# A nanobody against a Ruminococcus DUF3850 protein

The target is a DUF3850 domain-containing protein from Ruminococcus, possibly one domain of it.

Target sequence: MLHDLKIAPEWFETVISGIKTFEVRREDDKVFHPNDVLQLREFDGKKYTGRQCIADVRFVLRGEYCRDGYCIMSIVVRDRADRALDIKPCPFCPEGKGKLEKTGNLIYVKCDTCGATGTCVAIAENYCANDAAIELWNRRSNK

Starting nanobody, numbered sequentially like the target: DVQLVESGGGLVQPGGSLRLSCAASESTLANYFLAWYRQGPGEQRELVAVILRNGGADYADSVKGRFTISRDNAKNMVYLLMSNLRPEDTAVYYCNRNNGKPWGQGTQVTVSS

Folding the sequences together gives this model.
Amino acid sequence: MLHDLKIAPEWFETVISGIKTFEVRREDDKVFHPNDVLQLREFDGKKYTGRQCIADVRFVLRGEYCRDGYCIMSIVVRDRADRALDIKPCPFCPEGKGKLEKTGNLIYVKCDTCGATGTCVAIAENYCANDAAIELWNRRSNK
Amino acid sequence: DVQLVESGGGLVQPGGSLRLSCAASESTLANYFLAWYRQGPGEQRELVAVILRNGGADYADSVKGRFTISRDNAKNMVYLLMSNLRPEDTAVYYCNRNNGKPWGQGTQVTVSS
Repeated sequence: MLHDLKIAPEWFETVISGIKTFEVRREDDKVFHPNDVLQLREFDGKKYTGRQCIADVRFVLRGEYCRDGYCIMSIVVRDRADRALDIKPCPFCPEGKGKLEKTGNLIYVKCDTCGATGTCVAIAENYCANDAAIELWNRRSNK
Repeated sequence: DVQLVESGGGLVQPGGSLRLSCAASESTLANYFLAWYRQGPGEQRELVAVILRNGGADYADSVKGRFTISRDNAKNMVYLLMSNLRPEDTAVYYCNRNNGKPWGQGTQVTVSS
């Protein structure tokens, strides 16, 4: 099941850094299960900041160790968008656009017109290889 | 980027199908999470589906098995294929990158019994 949840900025930082590998939630209208998916959207109390991550629920703890109506979930971040990074134009094509591409466990930016590629980044758990690949591409493109 | 433009809504009978489209003029949609939301009459906006930057997709239980989110990188489009539509799927449908930018106008889907 896919859940859309708010998360405070301080907690978002600890989740995306890999320090906080769990979530504590009240189960009013929602019930959480192993293999559920969380869309965690950073909310500062007034607005969504534009940062978000996708996390998989691996385990759910309930009962005597939790406050009534609450559960504790073990989570693993699958993907995140914690920066508003734009992919800069291709340095070789006036109209080429860079796109994220995956080959095996490697992520990189590739131009959709001339086929130029940025530096490949290995996919690793709790690491945003997508953003790293974009940053490496953007360092080469100074347009 | 300016804003995303939703299209493809309309009136259909129960059991029918529609394909919604999400387009951007300046940004490359393949580089972002993109989510479809819907808001029924008198209801709060709810998350329907999400497509990740690597092409993975996840769905709300209410639409799982009936709806498919997909991406066409060559056309810079994200789609929501809705099958076996029900009256309760009647809503305005929105796509959004969840990057703090405003919502688009949405596209109305009406499933008339």

All structures and binding outcomes here come from computation, with no experimental measurement behind them.

## The binder's CDR loops at target R78, D86 and Q52

Round 1 takes the starting nanobody as its template and mutates N to Y at position 31 and D to F at position 58. N31, in CDR1, packs against target I87, while D58, in CDR2, lies against target L2 and V37 and forms a salt bridge with R78. Predicted affinity falls sharply, and the variant cannot be placed reliably. Phenylalanine cannot pair with an arginine's charge, a plausible cost, though either mutation could be responsible.

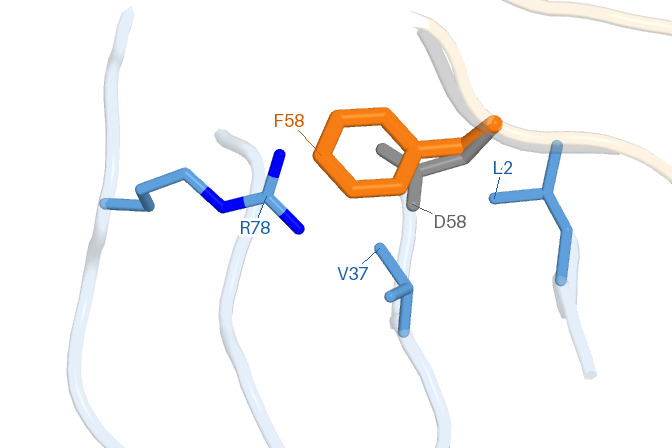
D to F at position 58, overlaid on the template's pose near target L2, V37 and R78, with the old side chain gray, the new one orange and target residues blue. Only one of the repeated predictions is pictured each time, with dashes for its possible hydrogen bonds; the text follows the consensus of the predictions, so the two can differ.

Round 2 changes Y to W at position 32 and G to S at position 100. Y32 hydrogen-bonds to target D86, and G100, in CDR3, grazes target Y48 and G50. The result is a large predicted loss, again without a dependable pose. Tryptophan lacks tyrosine's hydroxyl and serine restricts a backbone more than glycine, so either might disturb the fit.

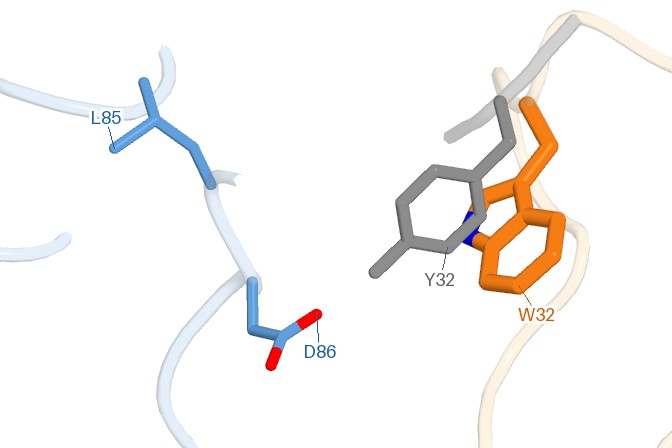
Y to W at position 32, overlaid on the template's pose near target L85 and D86.

Round 3 pairs Y to W at position 32 with N to D at position 98. Besides Y32's bond to target D86, this involves N98's packing and hydrogen bonds with target R41 and Q52. Predicted binding is reduced, and the pose is uncertain. Suspicion falls on W32, shared with round 2, but it is never tested alone.

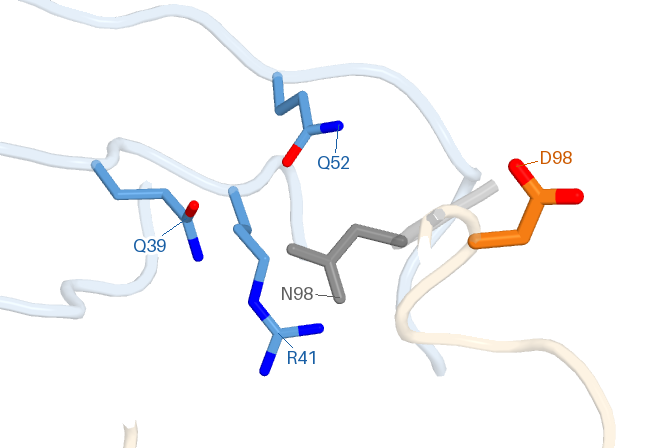
N to D at position 98, overlaid on the template's pose near target Q39, R41 and Q52.

Round 4 mutates F to L at position 33, L to N at position 52 and D to Y at position 58. F33 rests on target Q52, I54, D79 and R80, L52 on target I54, R78 and D79, and D58 pairs with target R78. The combination is predicted to be very damaging, and no reliable complex emerges. It probably weakens both the nonpolar cover over target I54 and the neighboring charge pairing.

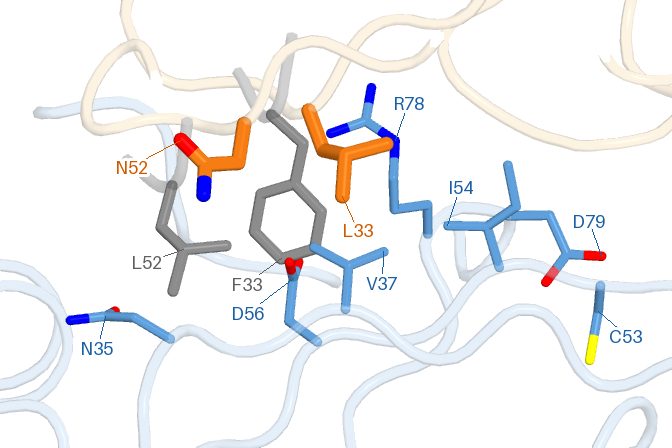
F to L at position 33 and L to N at position 52, with target V37, C53, I54, R78 and D79.

In round 5, the mutations are A to S at position 30 and D to E at position 58. A30 has no consistent partner, while D58 contacts target L2, V37 and R78. Predicted binding is improved, and this variant becomes the template. E58 keeps those contacts, salt bridge included, and adds packing against R78, while S30 brushes target L100 and N130. Glutamate's extra methylene may let it lie along the arginine, although S30 could share the credit.

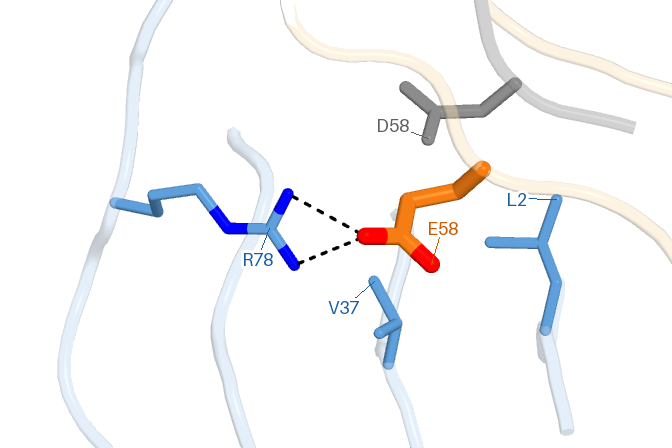
D to E at position 58, with target L2, V37 and R78.

## The target's strands and its loop around G50

Round 6 changes T to F at position 28, F to V at position 33 and Y to N at position 59. T28 skims target G98, K99 and L100, F33 covers target Q52, C53, I54, D79 and R80, and Y59 grazes target L2. These mutations are expected to reduce affinity greatly, and the model finds no trustworthy pose. Valine probably cannot span the surface that the F33 ring covers, though its effect is not isolated.

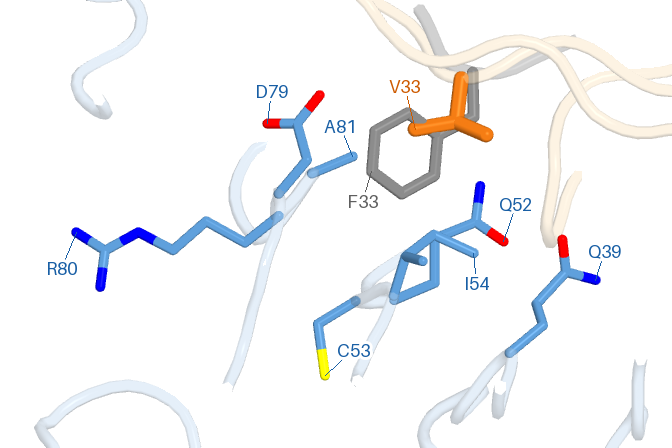
F to V at position 33, overlaid on the template's pose near target Q52, C53, I54, D79 and R80.

Round 7 combines Y to L at position 32 with E to D at position 58. Y32 bonds to target D86, and E58 packs on target L2, V37 and R78, pairing with the arginine's charge. Predicted affinity drops steeply, with no dependable placement. Since the starting design docks with D58, losing the tyrosine is the likelier cause.

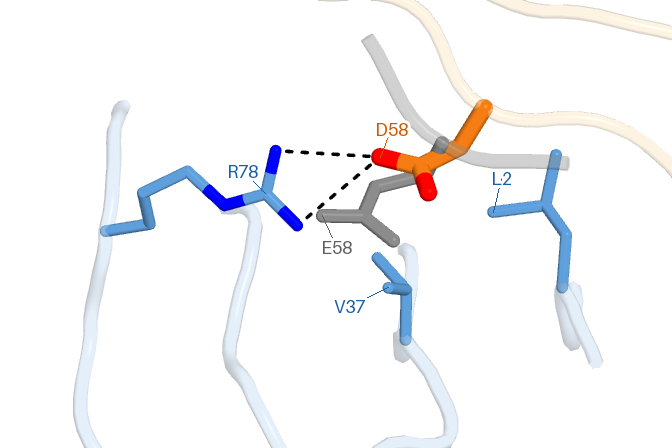
E to D at position 58, with target L2, V37 and R78.

Round 8 tries T to D at position 28 and N to S at position 99. Both old residues make only glancing contact, T28 with target G98, K99 and L100, and N99 with target G50. The pair gives a predicted gain and is carried into the template. D28 has no steady partner here, and S99 lightly touches target T49 and G50. Binder R53 even loses its salt bridge to target D131, and binder N98 its hydrogen bond to target R41, so the contacts leave this gain unexplained.

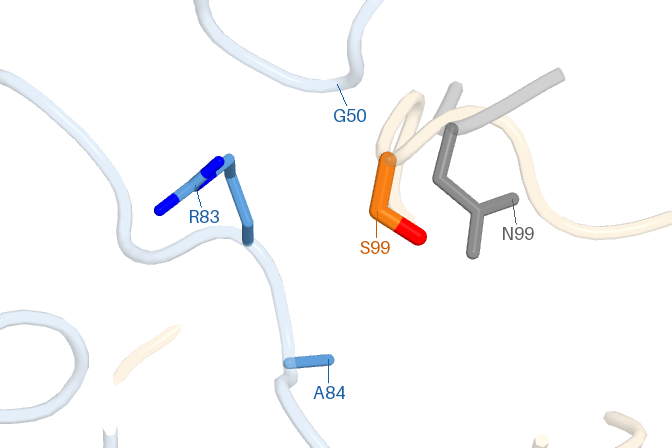
N to S at position 99, with target G50, R83 and A84.

Round 9 mutates L to V at position 34, G to A at position 56 and Y to L at position 59. L34 and G56 have no consistent target contact, and Y59 just reaches target L2. Predicted affinity rises, and all three mutations join the template. V34 still has no partner, A56 brushes target R78, and L59 grazes target L2. However, the pose shifts, and binder R53, S99 and K101 gain packing on target D79, G50 and T49, respectively. The benefit may therefore be indirect, arising from how the whole nanobody sits.

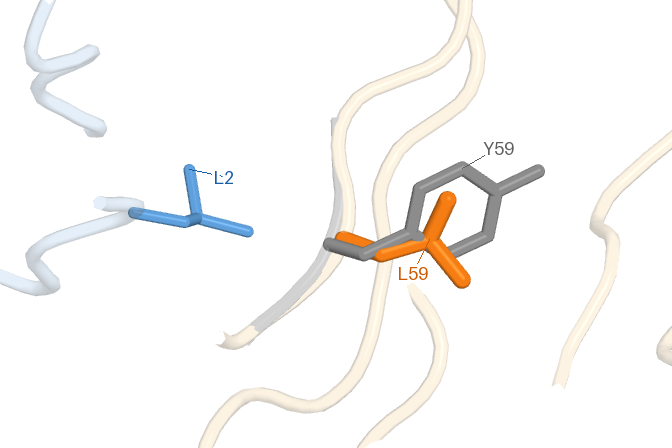
Y to L at position 59 beside target L2, with the old binder overlaid on the new pose.

Round 10 changes F to L at position 33 and S to K at position 99. F33 now spans target Q52, C53, I54, D79, R80 and A81. S99 packs on target Y48 and G50 and hydrogen-bonds to Q52 through both backbone and side chain. A large predicted loss follows, with no reliable pose. Leucine offers less flat surface than phenylalanine, and lysine may fit poorly in serine's place near target R41.

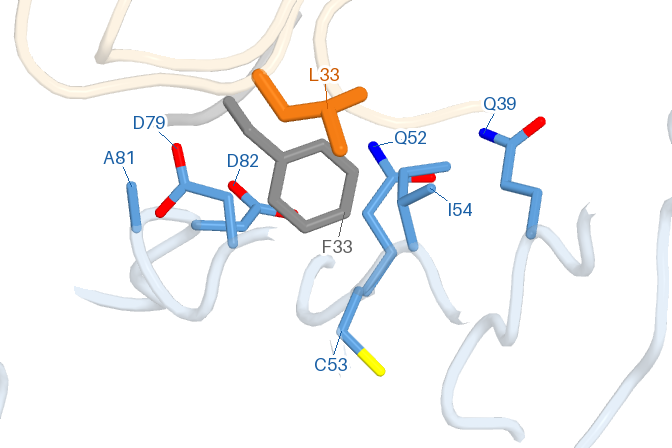
F to L at position 33, with target Q52, C53, I54, D79 and A81.

## Target D79, D131 and the CDR3 edge

Round 11 mutates Y to V at position 32 and R to Y at position 53. In this template Y32 only grazes target A84. R53 packs on target D79, bonds to it through the backbone, and forms salt bridges with D79 and D131. Predicted binding is greatly reduced, and the placement is uncertain. Tyrosine offers these aspartates no positive charge, a likely cost, though V32 may contribute.

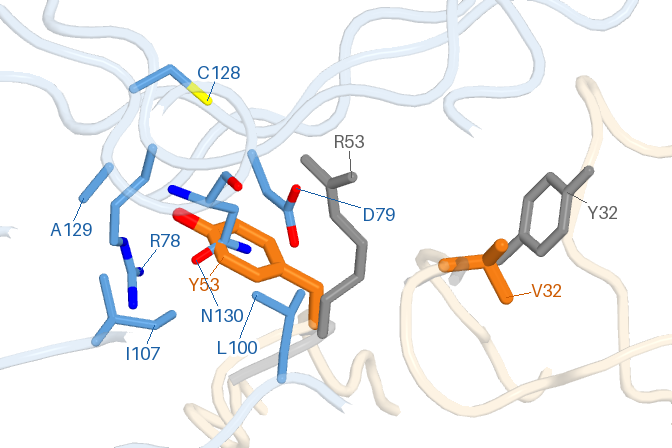
R to Y at position 53 and Y to V at position 32, overlaid on the template's pose near target R78, D79 and N130.

Round 12 tests F to T at position 33 and K to G at position 101. F33 covers the patch around target I54, while K101 packs on target T49 and G50 and bonds to the T49 backbone. Predicted affinity falls a long way. T33 hydrogen-bonds to target D79 but loses the ring's packing, and G101 has no steady contact. Binder R97 also loses its backbone bond to target Q52. A new polar contact apparently cannot replace so much buried surface.

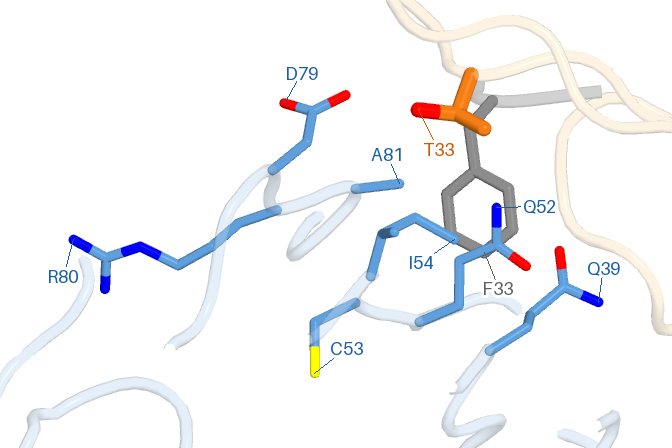
F to T at position 33, with target Q52, C53, I54, D79, R80 and A81.

Round 13 changes N to R at position 31 and S to N at position 99. N31 lightly touches target L85 and I87, and S99 engages target Y48, G50 and Q52. This pair is predicted to be strongly damaging. R31 merely skims target D82 and I134, while N99 packs on target R41 without serine's bonds to Q52. Earlier templates accommodate N99, so any preference for serine may depend on the shifted pose.

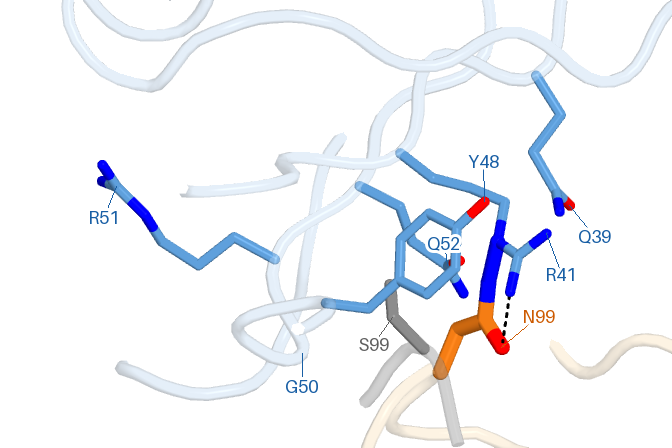
S to N at position 99, with target R41, Y48, G50 and Q52.

Round 14 makes S to D at position 30 and R to Y at position 97. S30 has no steady partner, and R97 bonds to target Q52 through its backbone. Predicted binding is essentially unchanged, so the template stays. Y97 keeps that bond, which needs no arginine side chain, and D30 packs on target L100 and makes a backbone bond to N130. Binder S99 gains a bond to target R41, but CDR3 loses packing on target T49 and G50, so gains and losses may cancel.

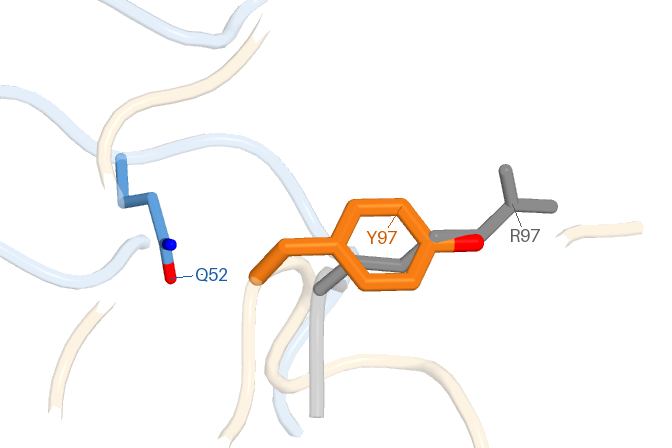
R to Y at position 97, with target Q52.

Round 15 mutates R to Q at position 53 and A to S at position 56. R53 pairs with target D79 and D131, and A56 brushes target R78. The mutations are expected to reduce affinity severely. S56 keeps the light contact, but Q53 only skims target D79, R80 and A81, and CDR3 loses contacts with target T49, G50 and Q52. A neutral amide seems a poor substitute for arginine's charge.

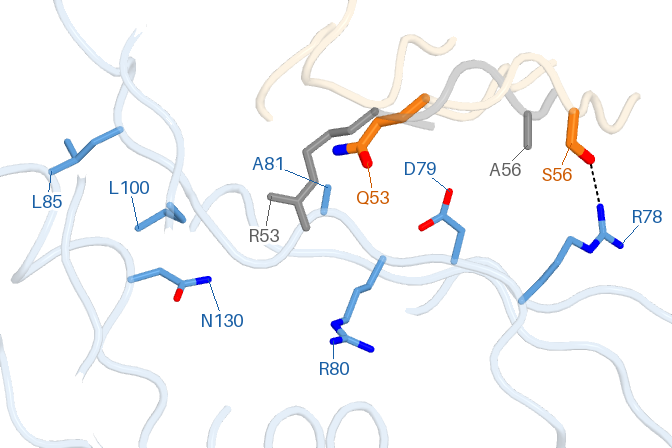
R to Q at position 53 and A to S at position 56, with target R78, D79, R80 and A81.

## Target N130 and Q52

Round 16 changes R to L at position 53 and R to H at position 97. R53 supplies the salt bridges to target D79 and D131, and R97 the backbone bond to target Q52. Predicted affinity falls. L53 loses the bridges but keeps a backbone bond to D79 and packs on target N126, while H97 only grazes Q52. What leucine retains may explain why this loss is milder than in the glutamine variant.

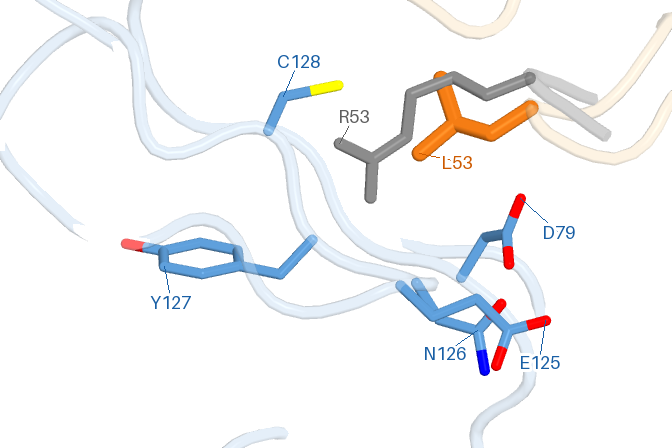
R to L at position 53 near target D79 and N126, with the old binder overlaid on the new pose.

Round 17 combines S to E at position 30, N to I at position 31 and R to Y at position 97. S30 lacks a steady contact, N31 skims target L85 and I87, and R97 bonds to target Q52. The set is predicted to be tolerated, without enough benefit to replace the template. E30 makes a backbone bond to target N130, I31 packs on target L100 and N130, and Y97 keeps the Q52 bond. As in round 14, new CDR1 contacts may be offset by lost CDR3 packing.

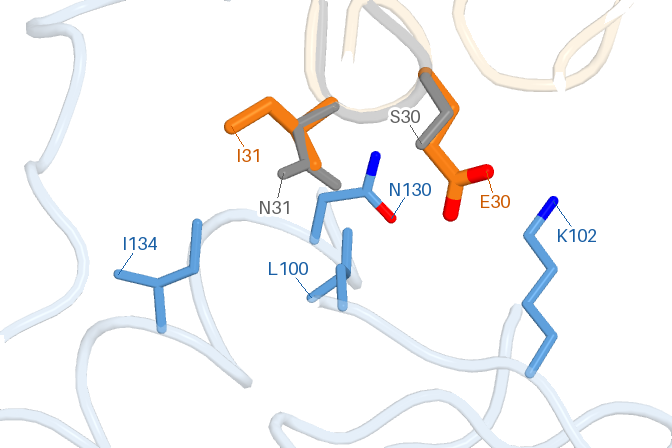
N to I at position 31 and S to E at position 30 near target L100 and N130, with the old binder overlaid on the new pose.

Round 18 mutates Y to L at position 32, N to D at position 98 and S to N at position 99. Y32 grazes target A84, N98 grazes target G50 and Q52, and S99 engages target Y48, G50 and Q52. The outcome is a large predicted loss. L32 has no steady partner, D98 brushes target G50 and R51, and N99 only skims target Y48 and G50. As in round 13, the serine's bonds to Q52 disappear, a plausible shared cause.

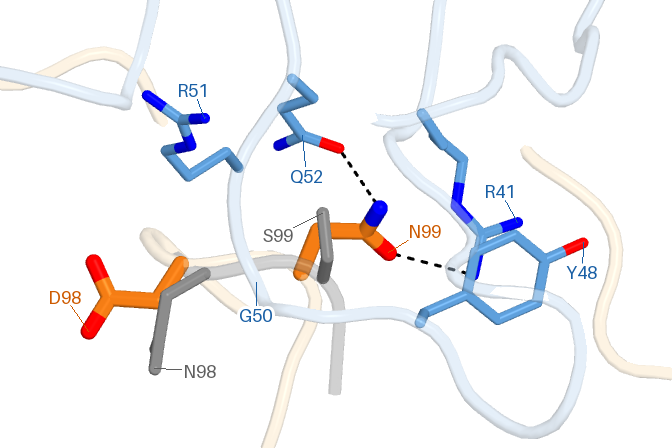
S to N at position 99 and N to D at position 98, with target R41, Y48, G50, R51 and Q52.

## The whole interface

The best design is the round 9 template, carrying D28, S30, V34, A56, E58, L59 and S99. Its predicted binding is greatly improved over the start, and its interface is modelled with confidence.

Final sequence: DVQLVESGGGLVQPGGSLRLSCAASESDLSNYFVAWYRQGPGEQRELVAVILRNGAAELADSVKGRFTISRDNAKNMVYLLMSNLRPEDTAVYYCNRNSGKPWGQGTQVTVSS

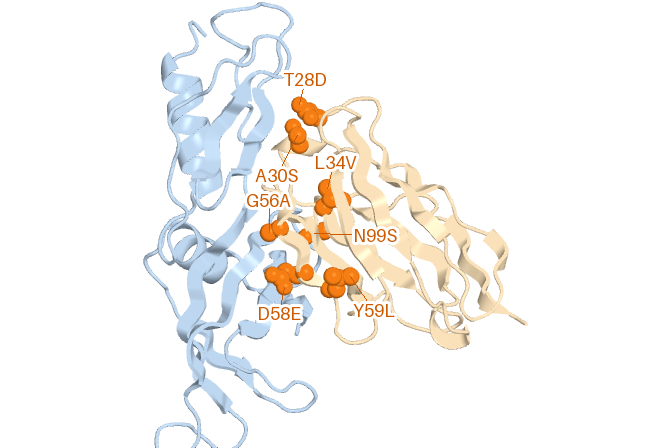
The final complex, with the target pale blue, the binder pale orange and side chains that differ from the start as orange spheres.

The predictions favor a broad aromatic ring at binder position 33, supported by nonpolar V50 and L52, over the patch around target I54. They also favor complementary charges: R53 for target D79 and D131, and E58 for target R78. In the final model, binder D28 also pairs with target K99. In CDR3, small polar S99 and the backbone at position 97 bond to target Q52, while K101 rests on target T49 and G50. Binder Y37, L47 and D61, never varied, extend the interface over target Q39, L2, D4 and M1.

Because mutations always come in groups, these preferences remain inferences. Binder positions 30 and 97 appear to allow some variety. The predictions argue against shrinking F33, neutralizing R53, placing an aromatic at 58, enlarging S99 or replacing Y32, even though that tyrosine's few contacts in the final pose do not explain its apparent importance.